# Reading the mutations in a nanobody interface

The target is an archaeal nicotinamide-nucleotide adenylyltransferase.

Target sequence: MKRSKPVSLFIGRFQPFHRGHLSALRWIAARSSKVIVAIGSADKGYEPENPFTSSERIRMVRGQLKDAGLLKKCLIAQVTDVNDNNRWVQHVDANVPKYDMAYSNNALVKRLMRKAGREVGAIPFFKRAVYDATKIRGRMRQGREWQARVPRKVLFVLKRMKAEERVRGL

Starting nanobody, numbered sequentially like the target: EVQLVESGGGLVQAGGSLGLSCSASGLNFEYSIMGWYRQAPGKQREFVARIIGDWFTEYADTVKGRFTISRDNAKNTVYLQMNSLKPEDTAVYYCSSRQGGLRTYWGQGTLVTVSS

Predicted structure:
Amino acid sequence: MKRSKPVSLFIGRFQPFHRGHLSALRWIAARSSKVIVAIGSADKGYEPENPFTSSERIRMVRGQLKDAGLLKKCLIAQVTDVNDNNRWVQHVDANVPKYDMAYSNNALVKRLMRKAGREVGAIPFFKRAVYDATKIRGRMRQGREWQARVPRKVLFVLKRMKAEERVRGL
Amino acid sequence: EVQLVESGGGLVQAGGSLGLSCSASGLNFEYSIMGWYRQAPGKQREFVARIIGDWFTEYADTVKGRFTISRDNAKNTVYLQMNSLKPEDTAVYYCSSRQGGLRTYWGQGTLVTVSS
Repeated sequence: MKRSKPVSLFIGRFQPFHRGHLSALRWIAARSSKVIVAIGSADKGYEPENPFTSSERIRMVRGQLKDAGLLKKCLIAQVTDVNDNNRWVQHVDANVPKYDMAYSNNALVKRLMRKAGREVGAIPFFKRAVYDATKIRGRMRQGREWQARVPRKVLFVLKRMKAEERVRGL
Repeated sequence: EVQLVESGGGLVQAGGSLGLSCSASGLNFEYSIMGWYRQAPGKQREFVARIIGDWFTEYADTVKGRFTISRDNAKNTVYLQMNSLKPEDTAVYYCSSRQGGLRTYWGQGTLVTVSS
């Protein structure tokens, strides 16, 4: 008898989606029957810490999932911010399919999920020092090299939308 | 403004089939969670089915194997094919949409009556 693999939730802002996110997602997908890739702060865009809209982030993620051969296994969802941590997990659950396991690199997200009784998985082997969305956005702002830190399909989207100009103007 | 308009309701004999559709406007349909709920007289509105993206579907246990949800992104339309209908499927059926926020958008509903 073969046991079903869990449905996994991977939630993050993806501002932008970077190689660290791709590595985590590949690892999660290998252990899952389906993966819900939830784009957090979906109501944010054109601000210093959230320069890219949810539609732009969806295009980055979808393009890279297709390139990675993961598009059929993954589902992209959107979740806006709420100002009340006590309501946050209910808010997520209303906007994604049922899931068995949650994954995030964000300590608050993990804590809130555990407090609500959700099973939270560990993402082993993750290197955060180089693949950090805040550092990538900073390098865009400063005109420093950032392109090697994002996957090829994400790079294509970021260049076409002129992401450096956007970030510098914010 | 978001508008959801259901159609296809009516009277059908037990064991029969009926297809519902819901046209959506004023929203980002491709990335919306689209769904169907129903409300029988004197009961609370209950989940029937939802579809996220192109293929991720969920169904209430009471309708699994009999109902199929699908969507056509080019027409901004979600469908509910209902087969092997039972009298307990009698209800007003509501189309629903969520855009990742706190609000669920609802249609006005379409009545399905399943006669014994």

All structures and changes in binding described here are computed, not measured.

## Asparagine 28 to aspartate

This mutation puts a negative charge in the binder's CDR1 loop. The template, meaning the best design so far, is the starting nanobody. It cannot be placed reliably on the target, so Asn28 has no known partners. Is the mutant's predicted binding stronger or weaker?

Neither; it is about equal, and the template stays. The mutant's placement is also uncertain, so no contact explains the result.

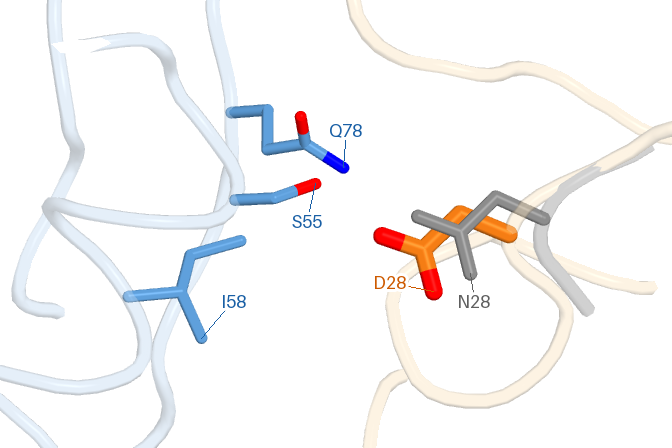
Asparagine 28 to aspartate, with the old side chain gray, the new one orange, and target Ser55, Ile58 and Gln78 blue. Only one of the repeated predictions is pictured each time, with dashes for its possible hydrogen bonds; the description keeps to bonds found in a majority of the models.

## Asparagine 28 to isoleucine, tyrosine 31 to aspartate, arginine 98 to glutamine

The binder's Asn28 and Tyr31 lie in CDR1 and Arg98 in CDR3, all without established contacts. Is complex formation favoured or disfavoured by changing them together?

Disfavoured, according to the prediction, and the template is kept. The mutant loses an aromatic ring and becomes more negative, but with no dependable structure and simultaneous mutations, the cause is open.

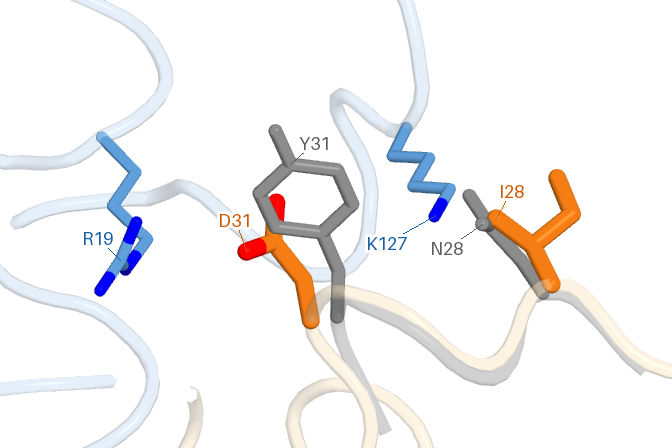
Tyrosine 31 to aspartate and asparagine 28 to isoleucine, with target Arg19 and Lys127 and the old binder overlaid on the new pose.

## Glycine 101 to phenylalanine

The binder's Gly101, in CDR3, has no side chain and as yet no defined partner. Would a large aromatic group here compromise the hold on the target?

Yes, the predicted hold is weaker, so glycine stays. The binding arrangement remains unresolved. Glycine allows backbone angles that other residues resist, and the loop may need that freedom.

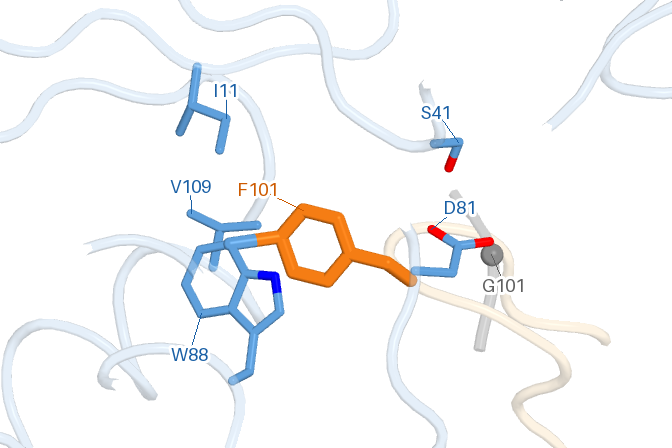
Glycine 101 to phenylalanine, with target Ile11, Ser41, Asp81, Trp88 and Val109 and the old binder overlaid on the new pose.

## Arginine 98 to phenylalanine

A hydrophobic ring replaces the binder's charged Arg98 in CDR3, whose surroundings are uncertain. Which word fits the mutant's binding, stronger or weaker?

Weaker, as computed, and arginine is retained. No trustworthy complex emerges, though one possibility is that this position needs to donate hydrogen bonds, which a phenylalanine side chain cannot do.

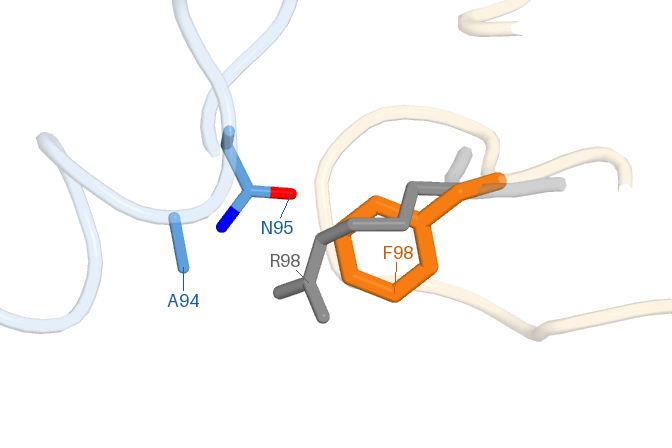
Arginine 98 to phenylalanine, with target Ala94 and Asn95.

## Tyrosine 31 to tryptophan, isoleucine 33 to serine, leucine 102 to tyrosine

The binder's CDR1 receives a larger ring and a small polar residue, while CDR3 gains an aromatic one. What the old residues touch is unsettled. Does this combination favour or disfavour the complex?

It disfavours the modelled complex and is dropped. The mutant has no convincing placement either, and the loss cannot be assigned to any one mutation.

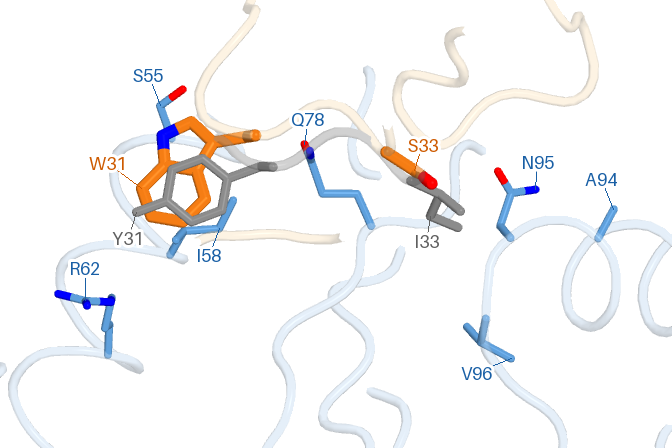
Tyrosine 31 to tryptophan and isoleucine 33 to serine, with target residues including Ile58, Arg62, Gln78 and Asn95.

## Tyrosine 31 to serine, phenylalanine 56 to tyrosine, glycine 101 to tyrosine

Here the binder loses a ring in CDR1, gains a hydroxyl in CDR2 and gains a ring in CDR3, all at positions with undetermined contacts. Is its hold likely to suffer?

Yes, it is predicted to loosen, and the template is unchanged. Without a reliable structure, bulk at position 101 is only a suspect, suggested by the earlier phenylalanine mutant there.

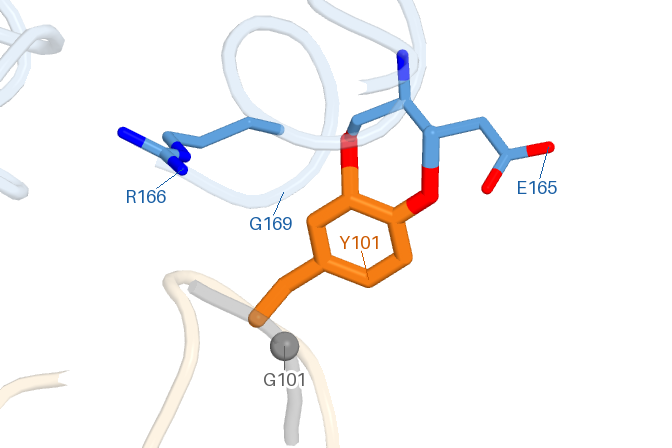
Glycine 101 to tyrosine, with target Glu165, Arg166 and Gly169 and the old binder overlaid on the new pose.

## Glutamate 58 to glutamine

The binder's Glu58, in CDR2 and without assigned partners, loses its charge but keeps its shape. Should binding be stronger or weaker?

Neither; predicted binding is about the same, and glutamate stays. The orientation on the target is still doubtful, so this says little about the charge's value in a well-formed interface.

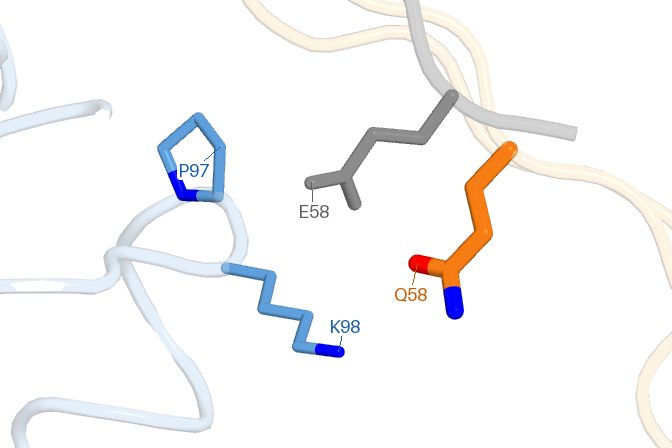
Glutamate 58 to glutamine, with target Pro97 and Lys98.

## Arginine 98 to isoleucine

A short, branched hydrocarbon replaces the binder's Arg98, whose contacts remain unknown. Is complex formation favoured or disfavoured?

Disfavoured in the prediction, so arginine remains. Again there is no secure placement. Since aromatic and aliphatic replacements both do worse, arginine's polarity or reach probably matters.

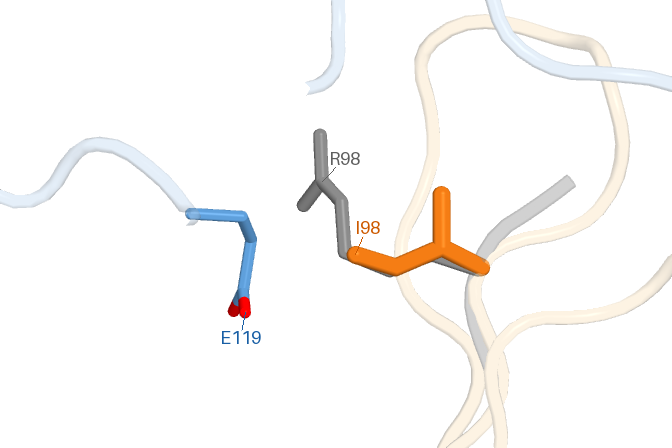
Arginine 98 to isoleucine, with target Glu119 and the old binder overlaid on the new pose.

## Tryptophan 55 to phenylalanine

The binder's Trp55, in CDR2, has no firmly located neighbours on the target. Would a smaller aromatic ring compromise the hold?

Unlikely; the predicted hold tightens greatly, and this mutant becomes the template. The binder can now be placed on the target, yet Phe55 makes no consistent contact with it, so its contacts do not explain the gain. The smaller ring may let the surrounding loop settle into position.

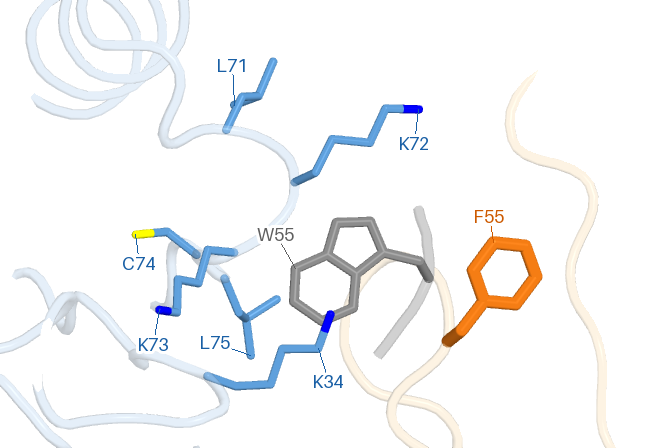
Tryptophan 55 to phenylalanine, with target Lys34 and the stretch from Leu71 to Leu75.

## Glutamine 99 to serine

In the new template, Gln99 of CDR3 only grazes target Gln78. Does shortening it make binding stronger or weaker?

Neither; computed binding is about equal, and glutamine is kept. Ser99 brushes target Gln78 and Asn95, while binder Arg50 loses a hydrogen bond to the backbone of target Asp93. Such light contact suggests that neither side chain at position 99 contributes much.

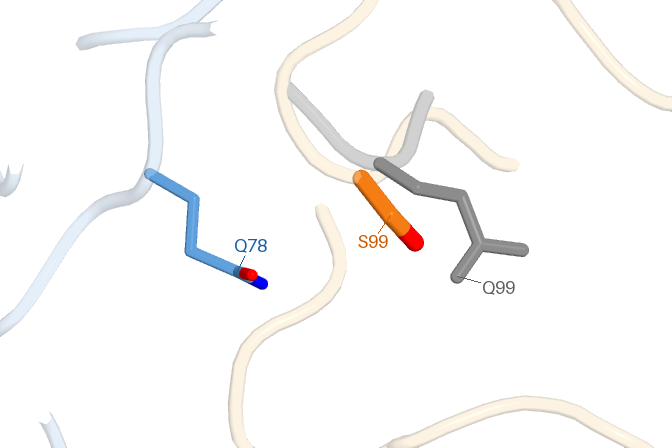
Glutamine 99 to serine, with target Gln78.

## Isoleucine 52 to phenylalanine

The binder's Ile52, in CDR2, rests against Pro97 in a target loop. Is complex formation favoured or disfavoured by a larger, flatter hydrophobic side chain?

Strongly favoured, by prediction, and the mutation joins the template. Phe52 keeps the contact with target Pro97 and also reaches Leu75 and Val96. Binder Phe56 now meets target Ile36 and binder Glu58 meets Pro97, although binder Arg50 loses a hydrogen bond to the Val96 backbone. The ring probably fills a nonpolar space between the target's strand and loop that isoleucine leaves partly open.

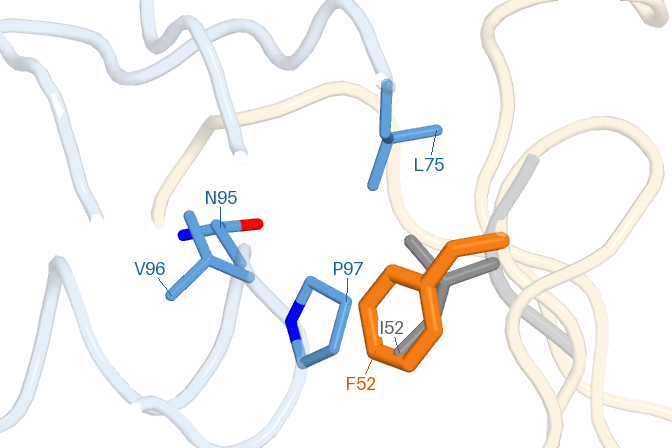
Isoleucine 52 to phenylalanine, with target Leu75, Asn95, Val96 and Pro97.

## Glutamate 30 to aspartate, phenylalanine 55 to tryptophan, phenylalanine 56 to tryptophan

In CDR1, Glu30 skims target Arg62. In CDR2, Phe55 by now lies against target Lys34, Lys72, Cys74 and Leu75, and Phe56 against target Val7, Lys34, Ile36, Leu75 and Pro97. Would a shorter acid and larger rings compromise the hold?

Probably not; the modelled hold tightens, and all three mutations enter the template. Asp30 has no persistent target contact, and binder Tyr31 loses its hydrogen bond to target Arg62. Trp55 trades target Lys72 for Lys73, while Trp56 keeps the same partners.

Broader rings may cover the hydrophobic residues and lysine stems more fully, but no mutation can be credited alone. Tryptophan's return to position 55 suggests that its earlier cost depends on its neighbours, or is outweighed here.

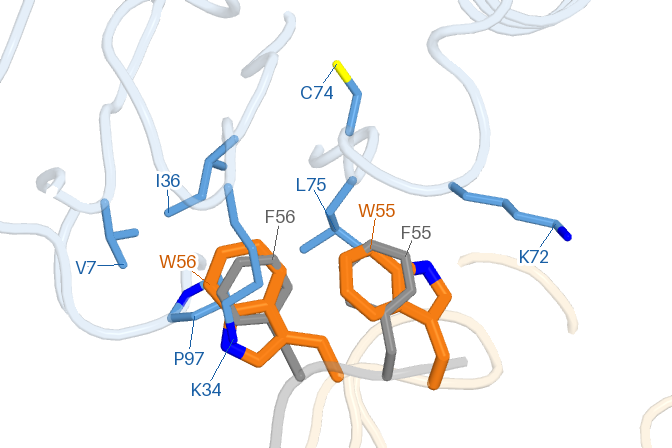
Phenylalanine 55 to tryptophan and phenylalanine 56 to tryptophan, with target Val7, Lys34, Ile36, Lys72, Cys74, Leu75 and Pro97.

## Tyrosine 31 to serine, glycine 53 to histidine, arginine 98 to glutamine

Binder Tyr31 leans on Ile58 in a target helix, and Gly53 of CDR2 just reaches target Leu75. Binder Arg98 hydrogen-bonds to target Asn95 and the Ala94 backbone. Is binding stronger or weaker with all three replaced?

Much weaker in the prediction, so the template stands. Ser31 leaves Ile58 and only brushes target Gln78, His53 presses on Leu75, and Gln98 keeps arginine's hydrogen-bond partners. Binder Trp55 loses its packing against target Lys73 and Leu75, and binder Gly100 its bond to Asn95.

New contacts from binder Arg50 to the target's Asp93 backbone and from binder Leu102 to target Thr80 do not compensate. Histidine may crowd Trp55 aside, though the lost ring or charge could also be responsible.

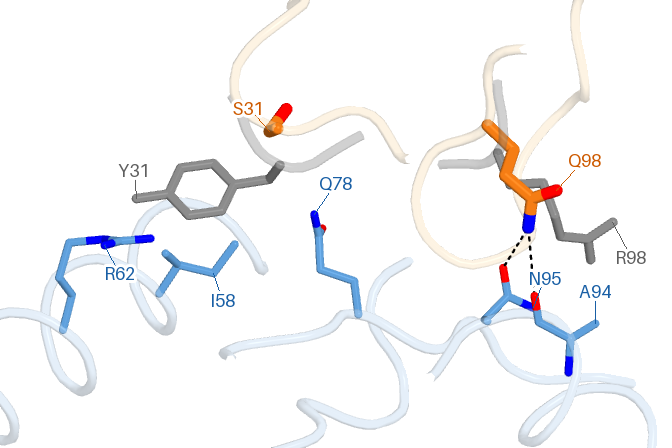
Arginine 98 to glutamine and tyrosine 31 to serine, with target Ile58, Arg62, Gln78, Ala94 and Asn95.

## Glycine 101 to proline

The backbone of binder Gly101 hydrogen-bonds to target Asn95. Does stiffening CDR3 with proline favour or disfavour complex formation?

It heavily disfavours the computed complex, and glycine is retained. Pro101 sits against target Thr80 but loses the bond to Asn95. Binder Gly100 also loses its hydrogen bonds with Thr80, and binder Arg98 its bond to the target's Ala94 backbone. Proline lacks an amide hydrogen and restricts backbone angles, so it probably disrupts the loop shape that aligns these bonds.

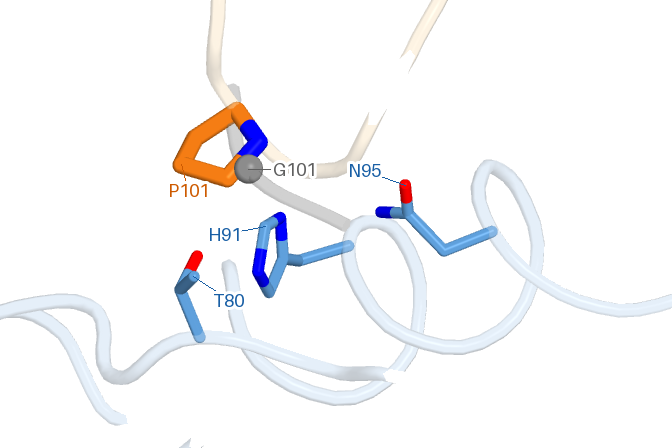
Glycine 101 to proline, with target Thr80, His91 and Asn95.

## Tyrosine 31 to asparagine, isoleucine 33 to valine, tryptophan 56 to leucine

In the binder's CDR1, Tyr31 rests on target Ile58 and Ile33 on target Asn95. In CDR2, Trp56 covers target Val7, Lys34, Ile36, Leu75 and Pro97. Would smaller side chains at all three positions compromise the hold?

Yes, the predicted hold weakens sharply, and the template stays. Leu56 keeps only target Pro97, Val33 merely grazes target Asn95, and binder Trp55 loses its contact with target Lys73. Asn31 still meets target Ile58 and adds a hydrogen bond from its backbone to target Gln78, while binder Arg98 gains packing against target Ala94.

Leucine is probably too small to span the largely nonpolar patch that phenylalanine and tryptophan both cover, although its effect cannot be separated from those of the other mutations.

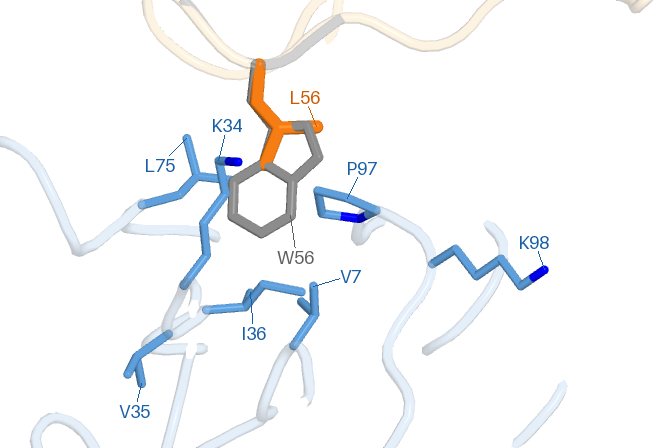
Tryptophan 56 to leucine, with target Val7, Lys34, Val35, Ile36, Leu75, Pro97 and Lys98.

## Glycine 101 to tryptophan

Binder Gly101, bonded through its backbone to target Asn95, now becomes a bulky residue that keeps the amide hydrogen. Is this mutant's binding stronger or weaker?

It is expected to be far weaker, and the mutation is not kept. Trp101 lies against target Thr80, but the bond to Asn95 disappears. Taken with the phenylalanine and proline mutants, this suggests that the position needs glycine's small size or flexibility.

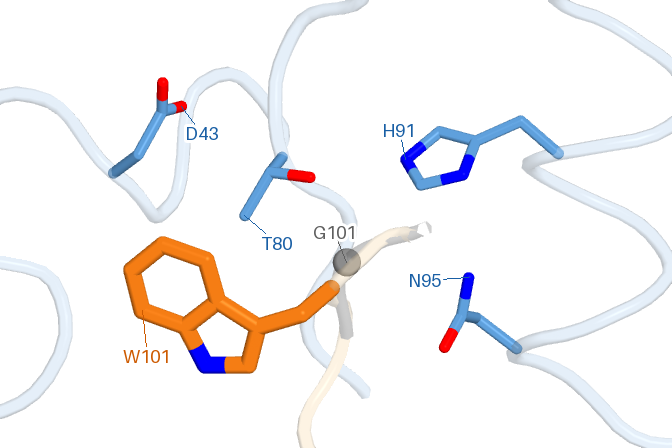
Glycine 101 to tryptophan, with target Asp43, Thr80, His91 and Asn95.

## Glutamate 30 to aspartate, isoleucine 52 to phenylalanine, phenylalanine 56 to tryptophan

The best design overall is the last template: EVQLVESGGGLVQAGGSLGLSCSASGLNFDYSIMGWYRQAPGKQREFVARIFGDWWTEYADTVKGRFTISRDNAKNTVYLQMNSLKPEDTAVYYCSSRQGGLRTYWGQGTLVTVSS

It differs from the start by these three mutations, position 55 having returned to tryptophan. Its predicted binding is far better, and its interface is modelled with confidence.

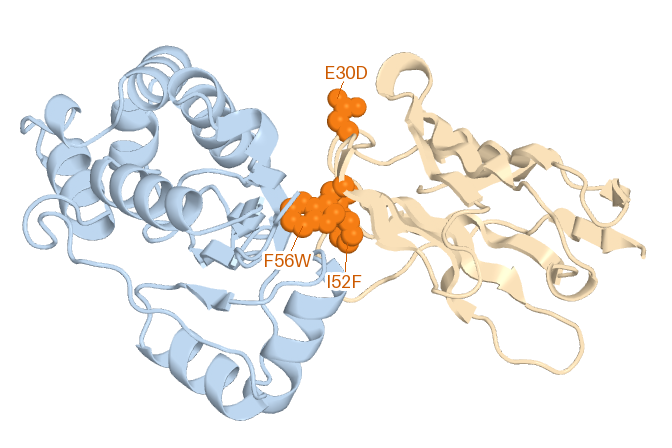
The whole final complex, with the target pale blue, the binder pale orange, and side chains that differ from the start as orange spheres.

The predictions favour an aromatic CDR2. Binder Phe52 spans target Leu75, Val96 and Pro97, the clearest gain traceable to a single side chain's contacts. A large ring at binder position 56 covers target Val7, Lys34, Ile36, Leu75 and Pro97. Another at 55 lies along target Lys34 and Lys73 to Leu75, though its preferred size may depend on context.

In CDR3, they favour a polar, closely fitting loop. Arg98 bonds to target Ala94 and Asn95, while the backbones of Gly100 and Gly101 between them engage target Thr80 and Asn95.

Around this core, binder Tyr31 rests on target Ile58, binder Ile33 on target Asn95, and binder Leu102 on target Val82 and His91. Binder Glu58 meets target Pro97 and bonds to the Lys98 backbone. The individual worth of these contacts is unproven.

The predictions argue against bulky residues or proline at binder position 101 and hydrophobic replacements at 98. Less certainly, because the evidence comes from combined mutations, they also argue against giving up the rings at 31 and 56.